The target is an acyl carrier protein from Cytobacillus.

Target sequence: MEEKILEIIRGTLEDNESELNINSNLQELGLDSTNIVEILIECELIFDIDVLDNDLNLDDFNNVEDIINYIETLAT

Starting nanobody, numbered sequentially along the chain: QVKLEESGGGLVQAGGSLRLSCAASERSLSTYAMAWFRQAPGAEREFVAVINSRTGITYYADSVKGRFTISRDNAKVTVYLQMNNLKREDTAVYFCAVVILREVGSDPDVQWYWGQGTQVTVSS

Structure prediction before any mutation:
């Protein structure tokens, strides 16, 4: 799951040279609220989860790990 | 290929209302989600609202909660944004987006389509 989420995030990035790992800062990667929503929707389709069913708060997402934890919580 | 046609933008006084519309070319039932984004001059593009086409569940940016309502037409691929109690800070180009799920064998393929944008200007 984590590896697939990283693939989705990588596909959203315009810059292939940036290092991407769970500690990466979303703002430093150039990911804004638009990109975060895009990533969440793609995860919903791939993992068959409802990312919008919860009390989602985009302000809670600061690094890649925050996205991964959110998705993993929904998938269990 | 999906084309998006936005309408409903314009000039409005603060406290006023506008309703934006966005129609996709003739692909009902293939849309997974529909959304609105905006970009003010000199700012980064900002998420506004999204609706899941299958469930009808919505999510809004904090800056617009209680003032904006996203909805869709179940019979067509059309998304609406009702904007009430408009503020100067809402001045931006508003973009609609649709997410289409395409079946490619056993792997779903997600496609994002973006509109050209419609200007909303809120005067005081």
């Amino acid at each position: 799951m984590e590896e697939k989420i990283l693939e989705i995030i990588r596909g959203t990035l315009e810059d292939n040279e940036s290092e991407l790992n769970i500690n990466s800062n979303l703002q430093e990667l150039g990911l804004d609220s638009t990109n975060i929503v895009e990533i969440l929707i793609e995860c919903e389709l791939i993992f068959d989860i409802d990312v919008l069913d919860n009390d989602l708060n985009l302000d809670d997402f600061n690094n890649v790990e925050d996205i991964i934890n959110y998705i993993e919580t929904l998938a269990t | 290929q999906v084309k998006l046609e936005e309408s409903g933008g314009g000039l409005v006084q603060a406290g006023g209302s506008l309703r934006l519309s966005c129609a996709a070319s003739e692909r009902s039932l293939s849309t997974y989600a529909m959304a609105w984004f905006r970009q003010a001059p000199g700012a980064e593009r900002e998420f506004v609202a999204v609706i899941n086409s299958r469930t009808g569940i919505t999510y809004y940016a904090d800056s617009v909660k209680g003032r904006f309502t996203i909805s869709r037409d179940n019979a067509k691929v059309t998304v609406y944004l009702q904007m009430n109690n408009l503020k100067r800070e809402d001045t931006a180009v508003y973009f609609c987006a649709v997410v289409i799920l395409r079946e490619v064998g056993s792997d779903p393929d997600v496609q994002w389509y973006w509109g050209q944008g419609t200007q909303v200007t809120v005067s005081s």

Every structure and binding effect described here is a computed estimate, presumably a reasonable one, and none has been measured.

## Step 1: W112V

Replacing W112 in the binder's CDR3 with valine reduces predicted binding. Valine is still hydrophobic, but it lacks the broad ring and hydrogen-bond donor of tryptophan. Neither this variant nor the starting nanobody can be placed reliably on the target, so we cannot trace the loss to a contact. The starting design remains the current lead.

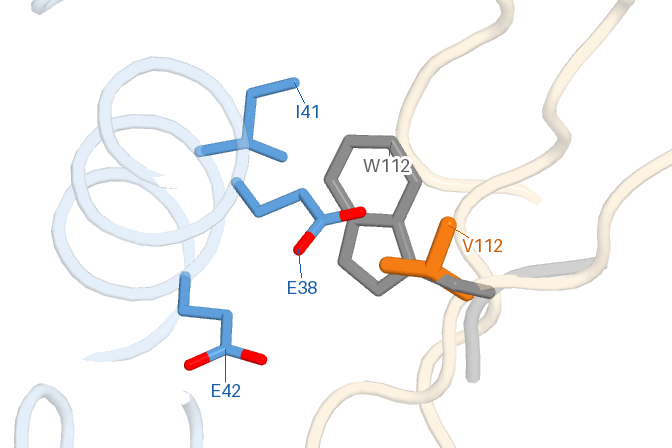
W112V near target E38, I41 and E42, with the old side chain in gray, the new one in orange and the target's residues in blue. Here and below, any dashes link polar atoms that lie close in one sampled model; the description keeps to bonds found in a majority of the models.

## Step 2: W112N

With W112N, computed binding goes down. Asparagine offers a small polar amide at the same position, and the binding geometry is still uncertain. Since both a small nonpolar and a small polar residue do worse, we can tentatively infer that the size or aromatic character of tryptophan matters. W112 stays.

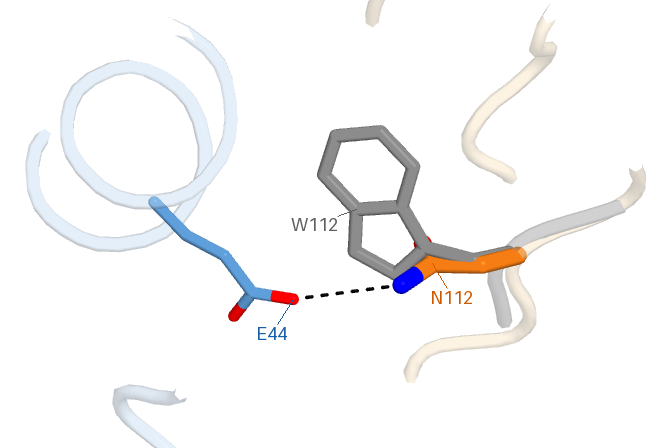
W112N near target E44, with the old binder superimposed on the new pose.

## Step 3: I57N and P108S

Together, I57N in CDR2 and P108S in CDR3 greatly improve predicted binding. The nanobody now has a well-defined position on the target. Its N57 lies against D50, in a target loop, and forms a hydrogen bond with it, while its S108 only grazes target K4.

An amide can donate a hydrogen bond to an aspartate, which the isoleucine side chain cannot do. That makes I57N an attractive explanation, although this step alone cannot separate the two replacements. Both enter the current lead.

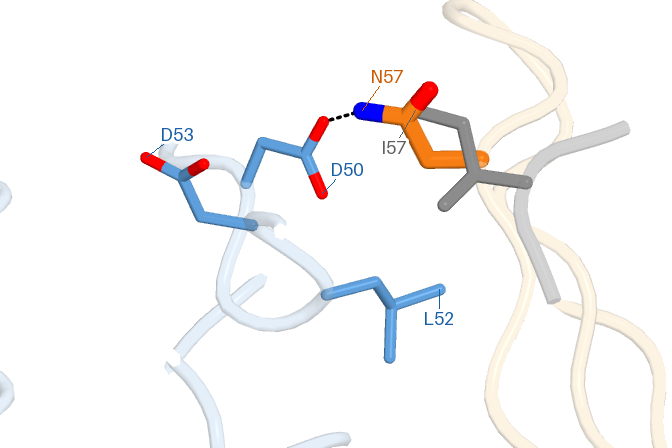
I57N with target D50, L52 and D53.

## Step 4: V50L and V110L

The combination of V50L in CDR2 and V110L in CDR3 is computed to be strongly unfavorable. Binder V50 rests against target I41 and L52, whereas L50 keeps only L52. Binder V110 touches target E42 and I46, whereas L110 meets I41, E42 and L45.

The whole nanobody shifts. Its Y32 reaches target I41 and its W114 reaches target T34, but its framework loses ground: F37 leaves target E38, R45 loses its salt bridge to that glutamate, and F47 loses a backbone hydrogen bond with target T34. Each leucine adds just one carbon, so at least one of these sites probably has little room for a different shape. Neither replacement is kept.

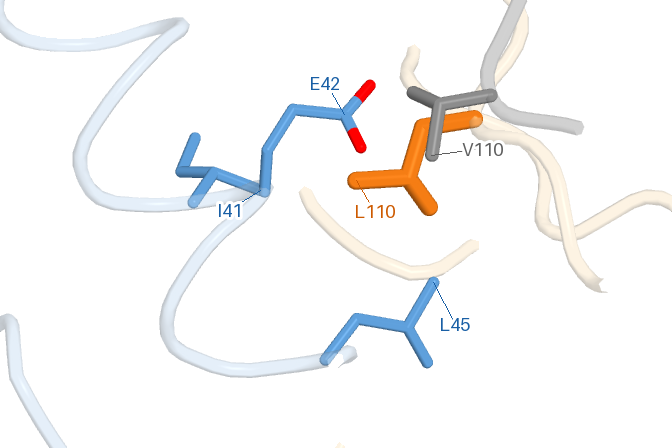
V110L with target I41, E42 and L45, the old binder overlaid on the new pose.

## Step 5: N52H

N52H, in CDR2, is predicted to be very harmful. In the current lead, binder N52 sits against target E44 and hydrogen-bonds to it. With histidine there, the model no longer settles on a dependable arrangement of the complex.

Histidine can also donate a hydrogen bond, but its ring is bulkier and holds the donor in a different place. The likely lesson is that this contact depends on geometry as well as polarity. N52 is retained.

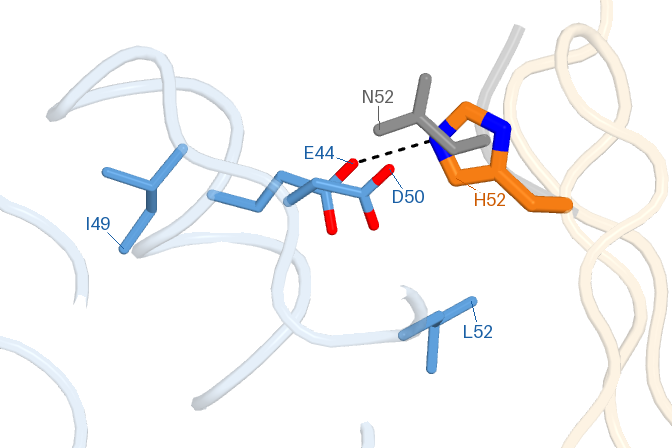
N52H with target E44, I49, D50 and L52.

## Step 6: S108P

Predicted binding is improved by S108P, which restores the original proline in CDR3. Where serine only brushes target K4, P108 makes a backbone hydrogen bond with it. Neighboring binder D107 gains a salt bridge to K4, though it also approaches the like-charged target E7, and binder V110 gains contact with target L45. Binder L101 moves off L45, and N57 sits less closely against target D50 while keeping its hydrogen bond.

Proline restricts the backbone and may hold the loop in a shape that suits K4. This variant becomes the current lead. It differs from the start only by I57N, so we can now credit that replacement with the gain in step 3.

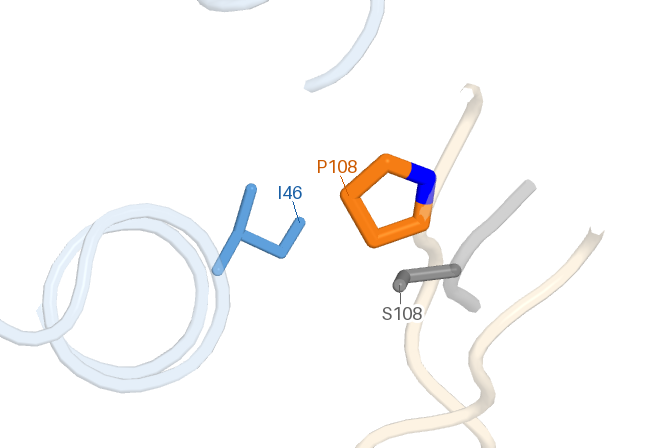
S108P next to target I46.

## Step 7: N57R and L101K

Making N57R in CDR2 along with L101K in CDR3 leaves predicted binding essentially unchanged. Binder R57 lies along target D50 and forms a salt bridge in place of asparagine's hydrogen bond. Binder K101 keeps leucine's contact with target I46, adds L45, and hydrogen-bonds to the I46 backbone.

Positive side chains look well suited to this acidic target, yet the added contacts bring no clear computed benefit. The cost of stripping water from charged groups and ordering long side chains may offset them. The current lead stays as it is.

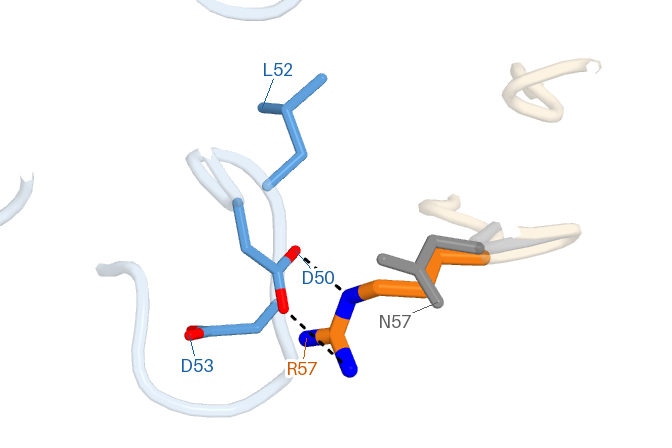
N57R with target D50, L52 and D53.

## Step 8: L101K

On its own, L101K is predicted to be harmless, with no clear gain. Binder K101 again extends leucine's contact with target I46 to include L45, and bonds to the I46 backbone. Lysine can plausibly stand in for leucine because its hydrocarbon stem covers nonpolar surface while its tip finds a polar partner.

This also suggests that step 7 does not conceal two large, opposing effects. The replacement is not carried forward here.

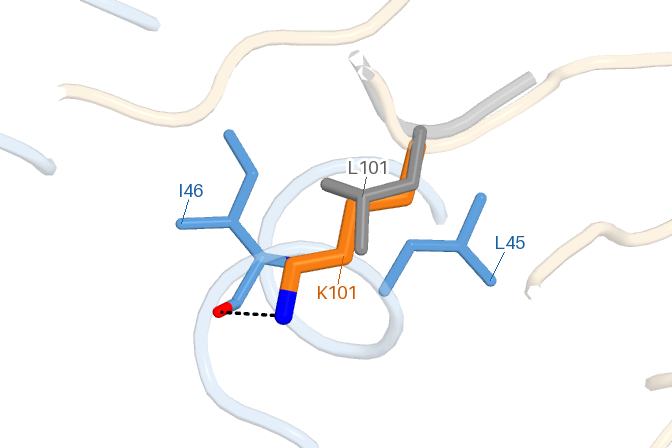
L101K with target L45 and I46.

## Step 9: N57R, V99I, L101K and D109Y

Computed binding goes up when N57R and L101K are joined by V99I and D109Y, both in CDR3. Binder R57 makes its salt bridge with target D50 and now also hydrogen-bonds to the backbone of target L52. K101 behaves as before. Binder I99 covers the same target residues as valine, I41 and L45, with a little more hydrocarbon.

At binder position 109, aspartate sits near target E42, pairing two negative charges. Tyrosine removes that pairing and lightly touches target I46, which binder P108 now contacts as well.

Because N57R and L101K make little difference as a pair, the gain probably involves fuller packing at 99, relief of repulsion at 109, or cooperation among the replacements. No variant separates these possibilities. All four pass into the current lead.

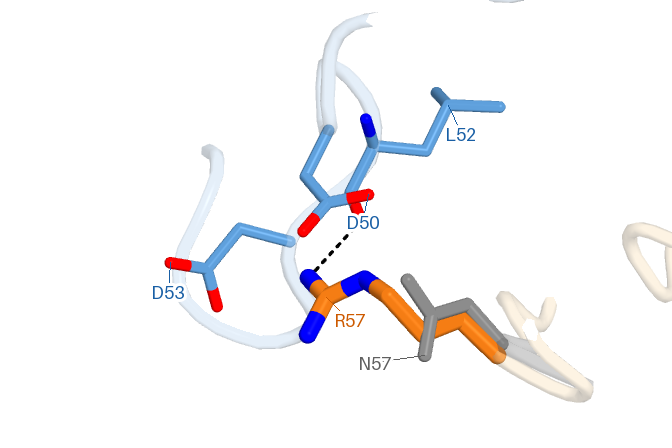
N57R alongside target D50, L52 and D53.

## Step 10: Y32K and Q111Y

Y32K in CDR1, paired with Q111Y in CDR3, is computed to be unfavorable. Binder residue 32 only skims target L45 as either tyrosine or lysine, and residue 111 has no lasting target contact in either form.

The differences appear elsewhere. Binder W112 gains contact with target I41, but binder Y59 leaves target N54, and the salt bridge from binder D107 to target K4 is lost. The effect may therefore be indirect, and we cannot assign it to either replacement. The current lead is kept.

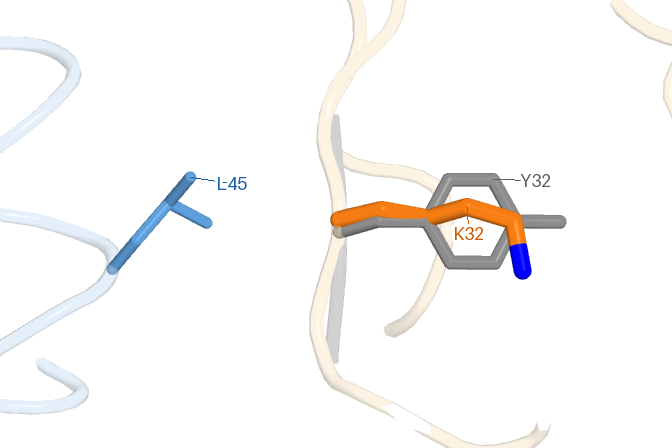
Y32K near target L45.

## Step 11: V50L

V50L alone sharply reduces predicted binding. In the current lead, binder V50 contacts target I41. Leucine touches both I41 and L52, but the nanobody is displaced. Its Y32 moves onto target I41 and E44, and its F37 trades target E38 for V37. Its A33 loses target L45, and its F47 loses the backbone hydrogen bond with target T34.

Leucine apparently does not fit the space that valine occupies, so a local contact is gained at the expense of the wider interface. V50L could thus account for the loss in step 4, leaving the effect of V110L unknown. Valine stays.

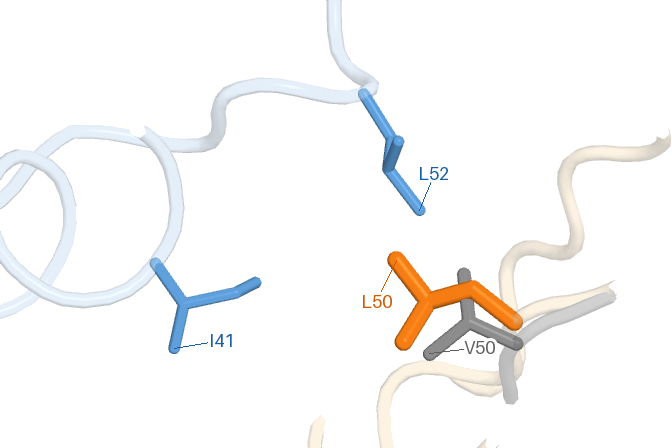
V50L with target I41 and L52, the old binder superimposed on the new pose.

## Step 12: Q111Y

Tested alone, Q111Y leaves computed binding about level. Neither glutamine nor tyrosine at this binder position engages the target consistently, so the aromatic ring has no evident partner.

The salt bridge between binder D107 and target K4 disappears again, this time without a clear penalty. Its loss is therefore unlikely to explain step 10 by itself. Q111Y is not adopted.

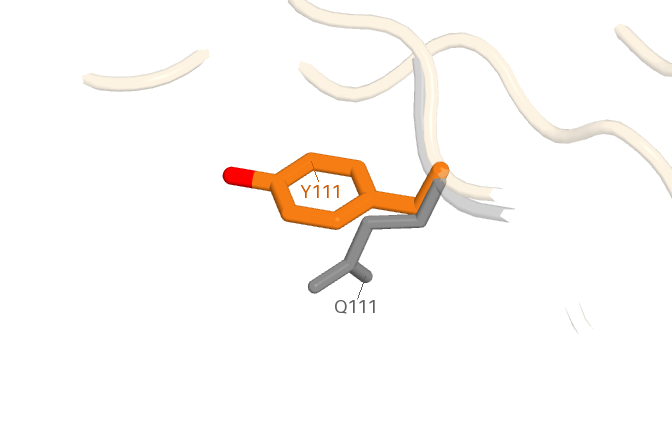
Q111Y, with no target residue near enough to be drawn.

## Step 13: Y32R, Y59L, D107T and Y109I

Predicted binding is reduced by the set of Y32R in CDR1, Y59L in CDR2, and D107T and Y109I in CDR3. Binder residues 32 and 109 keep their glancing contacts with target L45 and I46, respectively. Binder T107 gives up aspartate's salt bridge to target K4 and finds no regular partner.

Binder Y59 spans target L52, D53 and N54. Leucine keeps L52 but turns toward the nonpolar V37 and L56, and binder V50 also picks up target L52. Tyrosine's broad ring and polar tip may suit this partly polar loop better, although four simultaneous replacements prevent a firm attribution. None is kept.

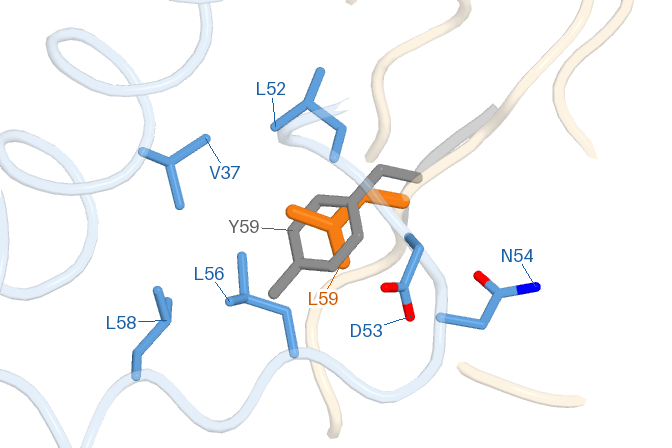
Y59L with target V37, L52, D53, N54, L56 and L58.

## Step 14: Y32K and S53I

Combining Y32K with S53I in CDR2 has no clear effect on predicted binding. Binder K32, like tyrosine, just reaches target L45, and binder residue 53 makes no persistent contact as serine or isoleucine.

Y32K and Q111Y have now each been tolerated apart from the other. The loss in step 10 may belong to their combination, for reasons the contacts do not make clear. The current lead stands.

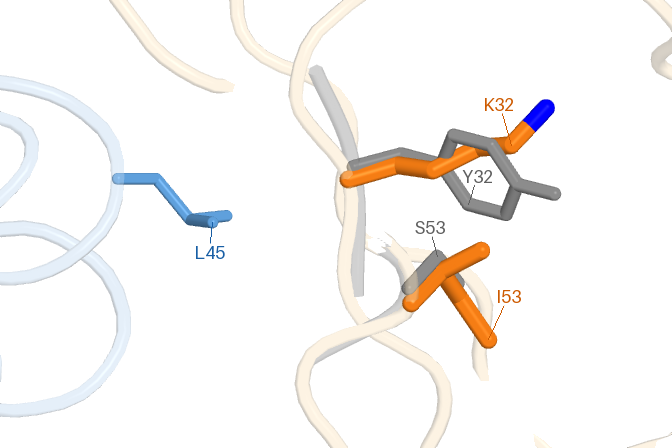
Y32K and S53I, with target L45.

## Step 15: S106N and Q111Y

The CDR3 pair S106N and Q111Y is computed to be neutral. Neither binder position holds a contact with the target before or after replacement. As in the other Q111Y variants, binder D107 loses its salt bridge to target K4, and the neutral result supports the view that this bridge is dispensable. Neither replacement is taken up.

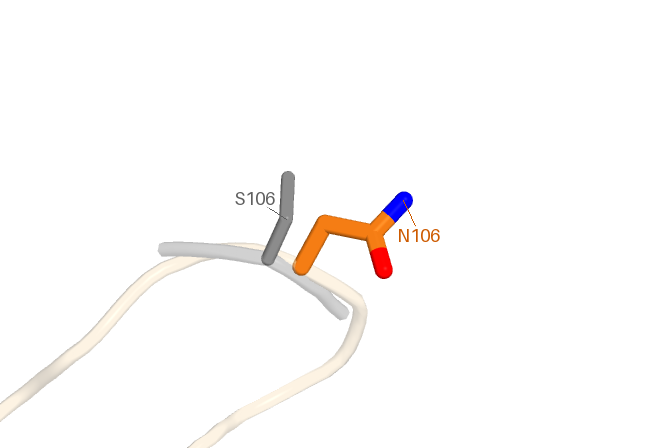
S106N, with no target residue close enough to show.

## Step 16: S53I and S106N

Predicted binding is practically unchanged with S53I and S106N. Neither serine has a stable partner on the target, and the larger isoleucine and asparagine do not acquire one. Added hydrophobic surface or hydrogen-bonding capacity presumably offers little where it cannot reach the target. Both serines remain.

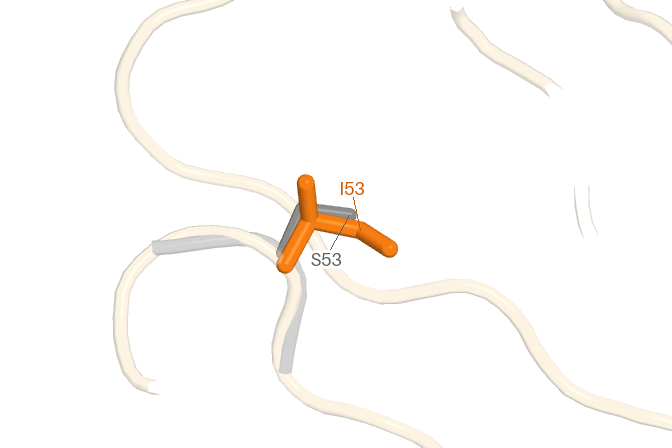
S53I, with no target residue within drawing range.

## The resulting design

The best design overall comes from step 9 and carries N57R, V99I, L101K and D109Y relative to the start. Its predicted binding is greatly improved, and its interface is modelled with confidence.

Final sequence: QVKLEESGGGLVQAGGSLRLSCAASERSLSTYAMAWFRQAPGAEREFVAVINSRTGRTYYADSVKGRFTISRDNAKVTVYLQMNNLKREDTAVYFCAVIIKREVGSDPYVQWYWGQGTQVTVSS

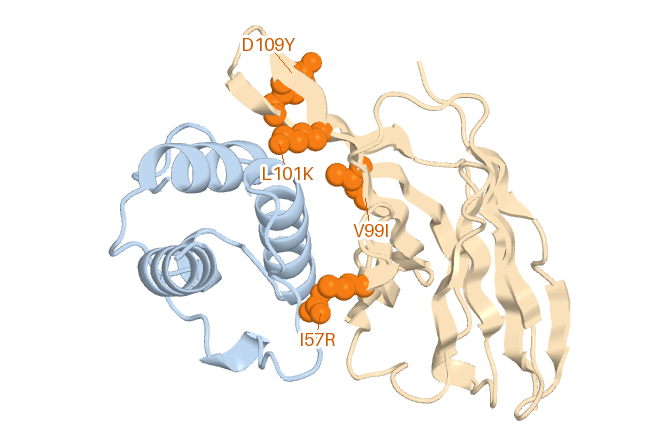
The final complex, with the target in pale blue, the binder in pale orange and the side chains that differ from the start as orange spheres.

## What this target wants from a binder

The predictions favor close-fitting nonpolar cover for the target's helical patch of I41, L45 and I46. Binder A33, V50, I99, P108, V110 and the stem of K101 provide it. Position 50 favors valine over leucine, position 108 favors proline over serine, and position 101 accepts leucine or lysine.

Around that patch, the predictions favor hydrogen-bond donors and positive charges facing the target's acidic residues. Binder N52 pairs with target E44, R54 with target D48, and either asparagine or arginine at 57 with target D50. Binder W112 lies against target E38 and E42 and hydrogen-bonds to E42, while binder Y59 covers the target loop from L52 to N54.

The framework also carries part of the modelled interface. Binder F37 and F47 together cover target T34, V37 and E38, binder R45 forms a salt bridge with E38, and binder K65 bonds to the backbone of target N54. Several of these contacts, like most in the final complex, are never tested by direct replacement.

The predictions argue against leucine at binder position 50, histidine at 52, isoleucine at 57, small residues at 112, and Y32K combined with Q111Y. More tentatively, they favor keeping negative charge at binder position 109 away from target E42. They show little to gain from the replacements tried at binder positions 53, 106 and 111, which make no lasting contact with the target.